Mutations in a minibinder directed at GrdX from Synergistales

A tyrosine marks the site on the target, the GrdX protein from Synergistales, where it lies on a helical surface among leucines, methionines and a few polar side chains. All structures and outcomes described here come from computational prediction, and none has been tested experimentally.

Target sequence: MSSSYYLISNNPRIRTLPRCIYVEGSILDVLVAARDKVHVGYKILSHPLSGNIAPSMRIFMTIILAQSPCEGHFTDIESLNVIESTLEFCKDQSLSSIKLDQKVLEDMQYLDEQLIMPVLCRYGIVSKQEVCLIDRGK

Starting sequence of the 80-residue binder: FDEKFREEIYEYMKGLSKEEVEKFFKAAFRLYNFYEKSDVGDDELFEFLDDLMEILMDVLRENFGFTPEEIEELIKKVDN

Predicted starting complex, target first:
């Protein structure tokens, strides 16, 4: 069965992928956008560190959402709980005191992208051929 | 890193080119050094990066045949 999905990300490297809702902002803005989609019937498939949350130092985040086949604006309670607890945790953290040069930001963006790629391949959102051919920063 | 995620990352890395795995390792290593030098990381972050770099080194050795000397040379070129 074909399903509708969205990528929600603040990572400019992810912006070029299909069905990406690019968010200019913090990971809090990404989480809020994902929460809005959960409330209209999407559920979280995975975000880049399933079961591994790098708490205080995460700058970039990509969330994968899928709509269930019977789209009736059903709210997936598990997805909502994950989003709300992550929002609460991230609001208690701060990175604003750190000066980040461009090279560090690029490494963070690259690492974030690479960690989500196997998940995207698993769900068929990108092909392995696309992964192998890509320097997305051309 | 849970076990399922570790296996998924390892299989993904095996499908990359040697140059892409080297780039991935160098980026992870540079980030580790940044957080350590800046004194702003926590134990969970460093453990995550250590696990990631270990998986990358395993792929370099097992899939691409890197020797210990080649790994050391790669570490020396981290900022390249």
């Amino acid at each position: 069965m074909s399903s509708s999905y969205y990528l929600i990300s603040n990572n400019p490297r992810i912006r070029t992928l299909p069905r990406c809702i690019y968010v200019e902002g913090s990971i809090l803005d990404v989480l809020v956008a994902a929460r809005d989609k959960v409330h209209v019937g999407y559920k979280i498939l995975s975000h880049p560190l399933s079961g591994n949350i790098a708490p205080s130092m995460r700058i970039f985040m990509t969330i994968i959402l899928a709509q269930s086949p019977c789209e009736g604006h059903f709210t997936d309670i598990e997805s909502l709980n994950v989003i709300e607890s992550t929002l609460e945790f991230c609001k208690d953290q701060s990175l604003s005191s750190i000066k980040l040069d461009q090279k560090v930001l690029e490494d963070m963006q690259y690492l974030d992208e690479q960690l989500i790629m196997p998940v995207l391949c698993r769900y068929g959102i990108v092909s392995k051929q696309e992964v192998c051919l890509i320097d997305r920063g051309k | 890193f849970d076990e399922k995620f570790r296996e998924e990352i390892y299989e993904y890395m095996k499908g990359l080119s040697k140059e892409e795995v080297e780039k991935f390792f160098k980026a992870a290593f540079r980030l580790y050094n940044f957080y350590e030098k800046s004194d702003v990381g926590d134990d969970e972050l460093f453990e995550f990066l250590d696990d990631l770099m270990e998986i990358l080194m395993d792929v370099l050795r097992e899939n691409f045949g890197f020797t210990p000397e080649e790994i050391e040379e790669l570490i020396k070129k981290v900022d390249n």

The tyrosine, target Tyr110, initially meets Lys23, Phe24 and Ala27 of binder helix 2. Binder helix 1 lies against target Gln114, Leu115, Pro118 and Arg122, while helix 3 reaches target Met57, Leu111 and Leu115. Every mutation is in the binder, and each variant is made from and compared with the reference, the best design so far.

The first variant, phenylalanine 5 to leucine with lysine 23 to arginine, loses to the reference on predicted affinity and is dropped. In helix 1, Leu5 gives up the marginal contact of Phe5 with target Asn52 and Leu115. Arg23 stays on target Tyr110 and adds a salt bridge to Asp135 but, like lysine, holds a positive charge near target Arg13. The new bridge is apparently not enough to improve the design.

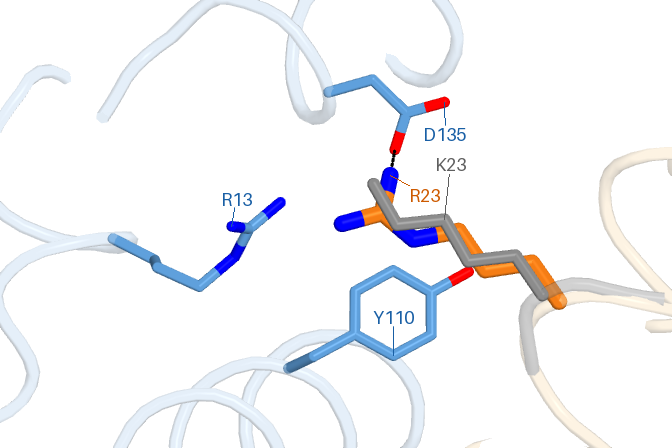
Lysine 23 to arginine near target Arg13, Tyr110 and Asp135, with the old side chain gray, the new one orange and target residues blue. These views use one predicted model apiece and draw its polar contacts as dashes; the text follows the consensus of the predictions, so the two can differ.

The variant combining glutamate 20 to valine, tyrosine 35 to histidine and leucine 49 to phenylalanine is predicted to bind about as well as the reference, which stays in place. In helix 2, Val20 rests against target Asp135, and His35 keeps the tyrosine's contact with target Met57 but not Met108. Phe49 in helix 3 meets target Leu111, while binder Phe24 leaves target Tyr110. These gains and losses may cancel.

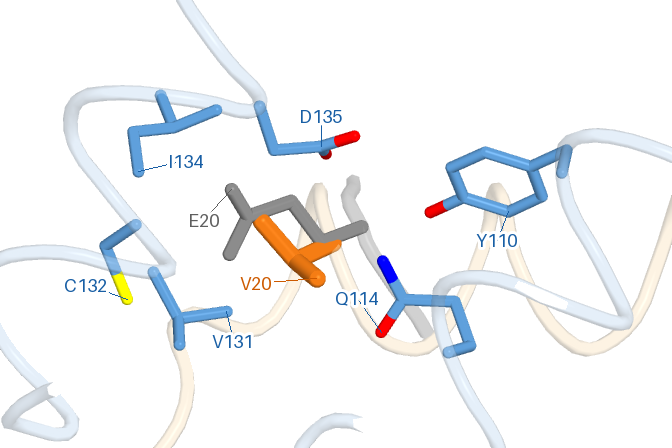
Glutamate 20 to valine near target Tyr110, Val131, Cys132 and Asp135.

Following lysine 23 to phenylalanine, phenylalanine 24 to leucine and arginine 30 to glutamine, the binder is expected to bind far more weakly, and the variant is discarded. It cannot be placed reliably on the target, so only the old contacts are informative. All three sites lie in helix 2, where Phe24 covers target Tyr110, Leu111 and Gln114, and Arg30 forms a salt bridge with target Asp107. Losing that ring or that charge could contribute.

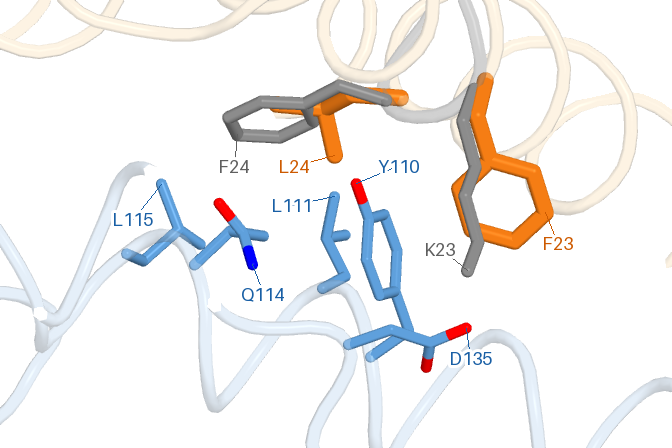
Phenylalanine 24 to leucine and lysine 23 to phenylalanine, overlaid on the reference pose near target Tyr110, Leu111 and Gln114.

Relative to the reference, tyrosine 12 to methionine with aspartate 42 to phenylalanine makes a far poorer predicted binder, and neither is kept. No dependable binding arrangement emerges. Tyr12 in helix 1 hydrogen-bonds to target Gln114 and lies against Met117, Pro118 and Val131, whereas binder loop residue Asp42 only grazes target Ser56. Loss of the tyrosine's ring and hydroxyl is a plausible cause, although it is not isolated.

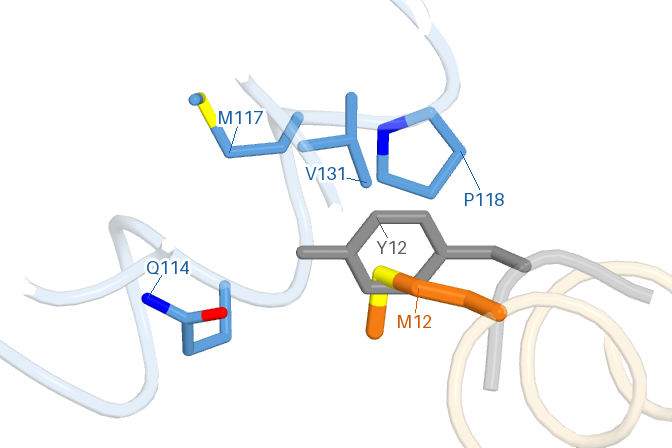
Tyrosine 12 to methionine near target Gln114, Met117, Pro118 and Val131.

Should glutamate 20 to isoleucine and alanine 27 to tyrosine be introduced, recognition of the target is predicted to deteriorate sharply, so the reference stands. The binder's placement is again uncertain. Glu20 makes only glancing contacts, but Ala27 sits directly against target Asp107 and Tyr110, where there may be no room for a large ring.

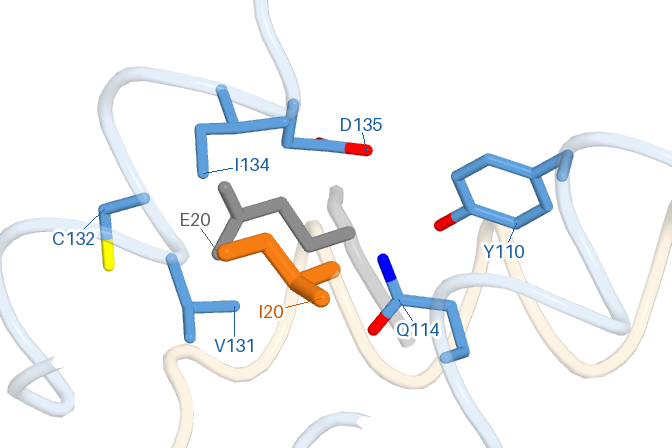
Glutamate 20 to isoleucine near target Tyr110, Val131, Cys132 and Asp135.

As modelled, phenylalanine 5 to leucine with glycine 41 to alanine probably does not alter affinity, and the pair is not retained. Leu5 here meets target Gly51 and Ile53, while Ala41 in the binder's loop has no lasting contact. Binder Asp42 gains a salt bridge to target Arg58, but binder Tyr35 and Leu45 leave target Met57. The tie suggests that Leu5 alone may not explain the first variant's loss.

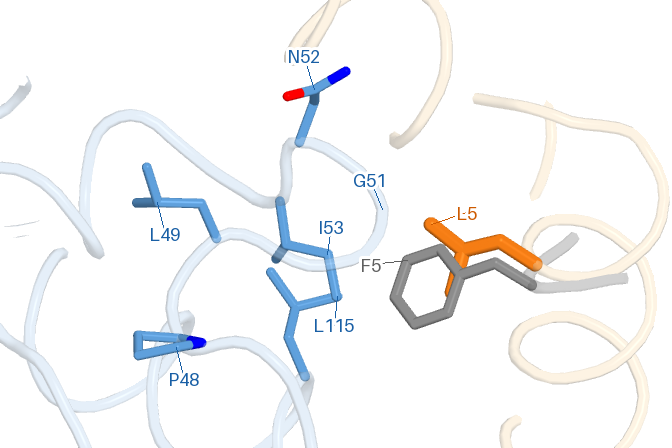
Phenylalanine 5 to leucine near target Gly51, Asn52, Ile53 and Leu115.

The variant with leucine 16 to proline and aspartate 79 to glutamate ties with the reference on computed affinity and is set aside. Both are binder loop positions: Pro16 brushes target Cys132 and Asp135 instead of Gln114 and Val131, and residue 79 remains unengaged. Binder Tyr12 gains contact with target Cys121 and loses its hydrogen bond to Gln114, so that bond may be dispensable.

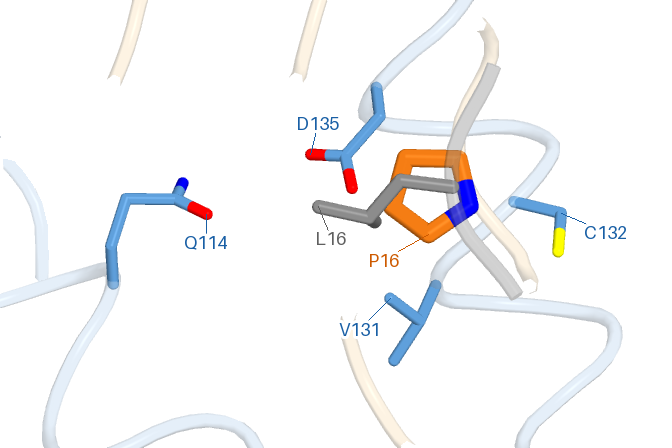
Leucine 16 to proline near target Gln114, Val131, Cys132 and Asp135.

The variant carrying leucine 16 to asparagine, glutamate 20 to phenylalanine and leucine 49 to arginine is a worse predicted binder than the reference and is dropped. Phe20 settles against target Gln114 and Asp135, but Asn16 and Arg49 lose the leucines' light contacts. Polar replacements for two hydrophobic residues might also disturb the binder's own packing, though the contacts do not establish this.

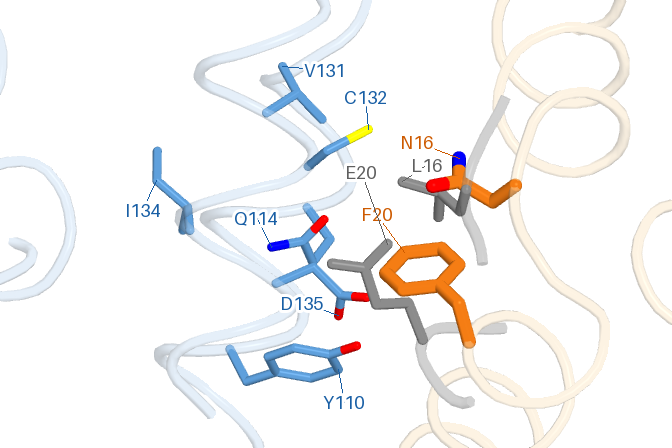
Glutamate 20 to phenylalanine and leucine 16 to asparagine near target Gln114, Val131 and Asp135.

Following tyrosine 35 to leucine, isoleucine 55 to leucine and aspartate 79 to asparagine, the binder is expected to bind about as strongly as before, leaving the reference unchanged. Leu35 forfeits contact with target Met57 and Met108, and binder positions 55 and 79 have no persistent target partner before or after. The ring at the end of helix 2 thus appears replaceable.

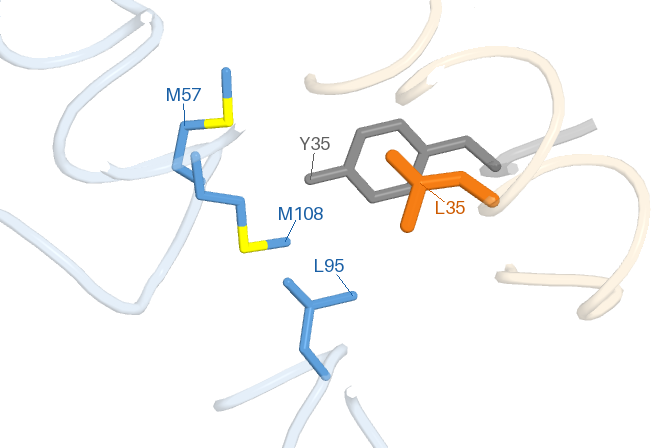
Tyrosine 35 to leucine near target Met57, Leu95 and Met108.

Relative to the reference, phenylalanine 5 to tyrosine with lysine 23 to histidine makes a better predicted binder, which becomes the new reference. Where Phe5 only skims the surface, Tyr5 lies against target Gly51 and Leu115 and hydrogen-bonds to the Leu115 backbone, as its added hydroxyl allows. His23 keeps contact with target Tyr110 and, being mostly neutral, removes the like charge near target Arg13. Either the new bond or reduced repulsion could account for the gain.

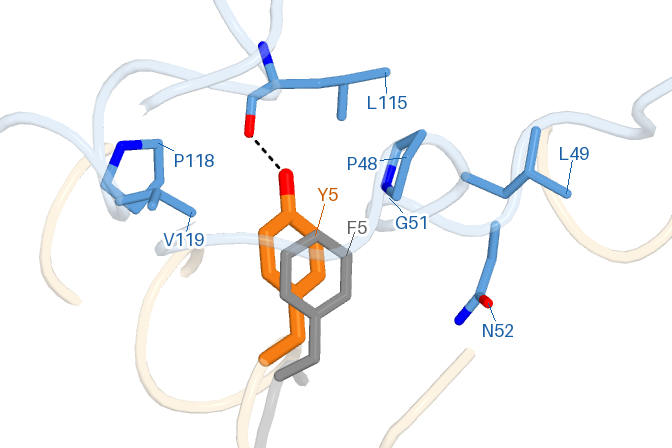
Phenylalanine 5 to tyrosine near target Gly51, Asn52, Leu115 and Pro118.

Against this reference, the variant with phenylalanine 1 to glutamine and leucine 31 to valine ties on predicted affinity and is not kept. Neither residue at the binder's amino terminus engages the target steadily. Val31 in helix 2 preserves contact with target Met108 and Leu111 and also meets Asp107, suggesting that a smaller aliphatic side chain suffices on this largely hydrophobic patch.

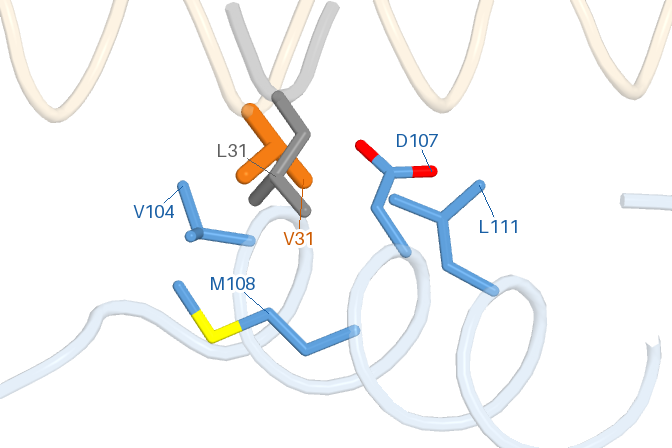
Leucine 31 to valine near target Val104, Asp107, Met108 and Leu111.

The variant combining phenylalanine 1 to methionine, aspartate 2 to proline and glutamate 19 to arginine is a better predicted binder than the reference and replaces it. Direct contacts explain little: none of the old residues holds the target, Met1 and Pro2 merely graze target Asn52, and Arg19 in helix 2 finds no partner. Elsewhere, binder Arg30 reaches target Lys103, Phe34 reaches target Met108, and Tyr35 trades packing against target Met57 for a hydrogen bond to its backbone. A small change in seating or the less negative net charge may contribute.

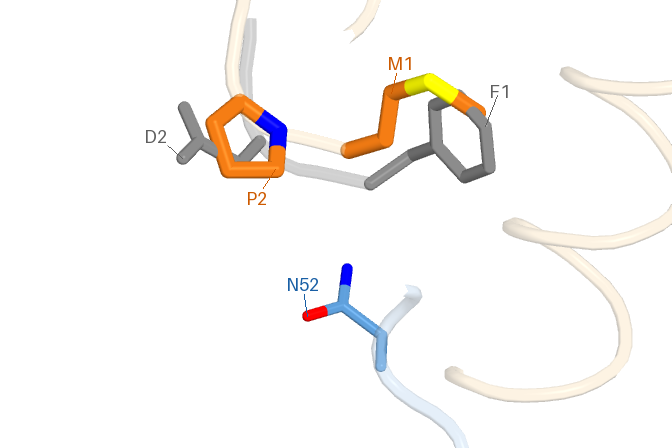
Aspartate 2 to proline and phenylalanine 1 to methionine near target Asn52.

Should glutamate 8 to tyrosine, histidine 23 to phenylalanine and phenylalanine 48 to tryptophan be introduced, recognition is predicted to deteriorate, so none is adopted. Tyr8 in helix 1 touches target Pro118, Val119 and Arg122 but cannot form the glutamate's salt bridge with Arg122. Phe23 keeps target Tyr110 and adds Ile134. In helix 3, Trp48 retains target Leu115 but loses the loop residues Gly51, Asn52 and Ile53. The missing charge pair and a poorer fit of the larger ring are both possible causes.

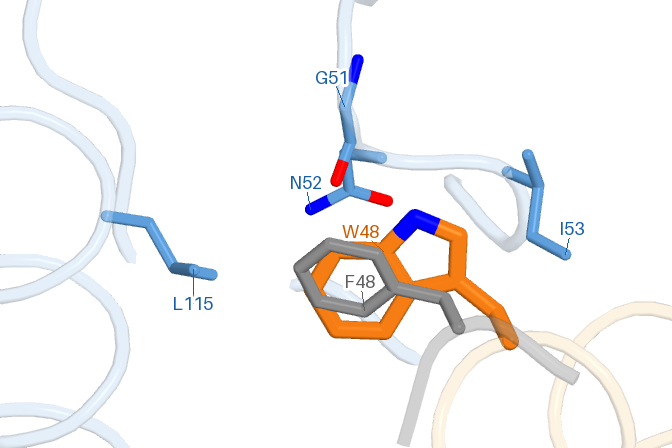
Phenylalanine 48 to tryptophan near target Gly51, Asn52, Ile53 and Leu115.

As modelled, lysine 18 to arginine with glutamate 69 to alanine probably leaves affinity unaltered, and the reference stands. These positions, in binder helices 2 and 4, make no sustained contact with the target in either form, consistent with the tie.

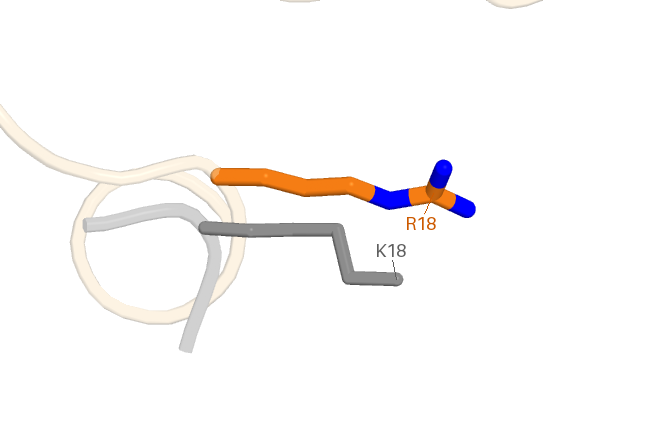
Lysine 18 to arginine, with no target residue near enough to be drawn.

Against the reference, the variant with glycine 15 to methionine and tyrosine 35 to leucine ties on computed affinity and is set aside. Gly15 in helix 1 scarcely reaches target Cys132, whereas methionine spans Lys128, Val131 and Cys132. Leu35 gives up target Met108 and the bond to the Met57 backbone. The effects may offset each other, or both may be small.

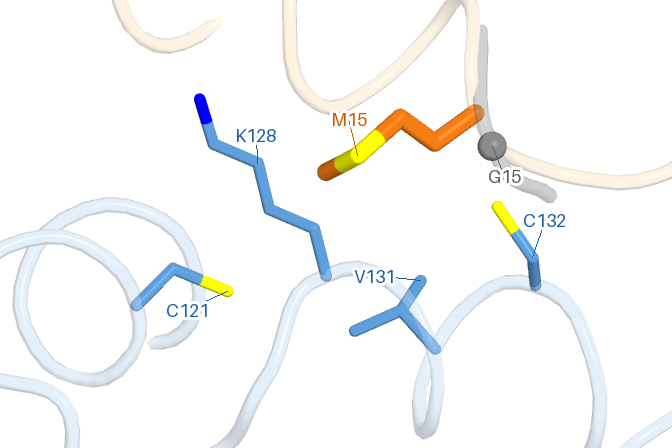
Glycine 15 to methionine near target Cys121, Lys128, Val131 and Cys132.

The variant carrying isoleucine 9 to leucine, glycine 15 to methionine and lysine 18 to arginine is predicted to bind about as well as the reference and is not retained. Binder residue 9 shifts from target Pro118 to Leu115, Met15 meets only target Lys128, and Arg18 stays clear of the interface. Binder Tyr35 loses its bond to target Met57. Added contact at position 15 again brings no evident net benefit.

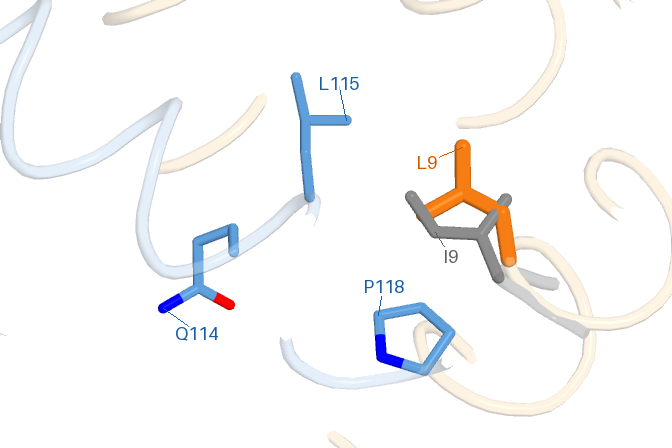
Isoleucine 9 to leucine near target Gln114, Leu115 and Pro118.

The best design overall carries phenylalanine 1 to methionine, aspartate 2 to proline, phenylalanine 5 to tyrosine, glutamate 19 to arginine and lysine 23 to histidine. It is predicted to bind better than the starting design, and its interface is modelled with confidence.

Final sequence: MPEKYREEIYEYMKGLSKREVEHFFKAAFRLYNFYEKSDVGDDELFEFLDDLMEILMDVLRENFGFTPEEIEELIKKVDN

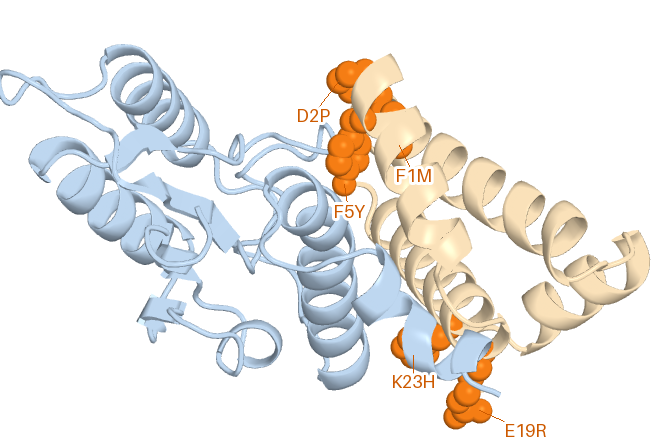
The final complex, with the target pale blue, the binder pale orange and side chains that differ from the start as orange spheres.

Because every variant combines mutations, the preferences at individual positions are inferences. In binder helix 1, the predictions favor Tyr5 bonding to the backbone of target Leu115, acidic Glu8 opposite target Arg122, and aromatic Tyr12 over target Met117 and Pro118. In helix 2, they favor mostly neutral His23, aromatic Phe24 and small Ala27 around target Tyr110, with Arg30 paired to target Asp107 and leucine or valine at position 31. Binder Phe34, never varied, covers the hydrophobic patch around target Val104, and Phe48 spans target Leu115 and the Gly51 to Ile53 loop. Binder Met1, Pro2 and Arg19 are favored as a group, while position 35 is tolerant. The predictions argue against combinations that remove the rings at binder positions 12 and 24, enlarge residues 27 or 48, or break the salt bridges at 8 and 30, and they show no advantage from extra packing near target Val131 to Asp135.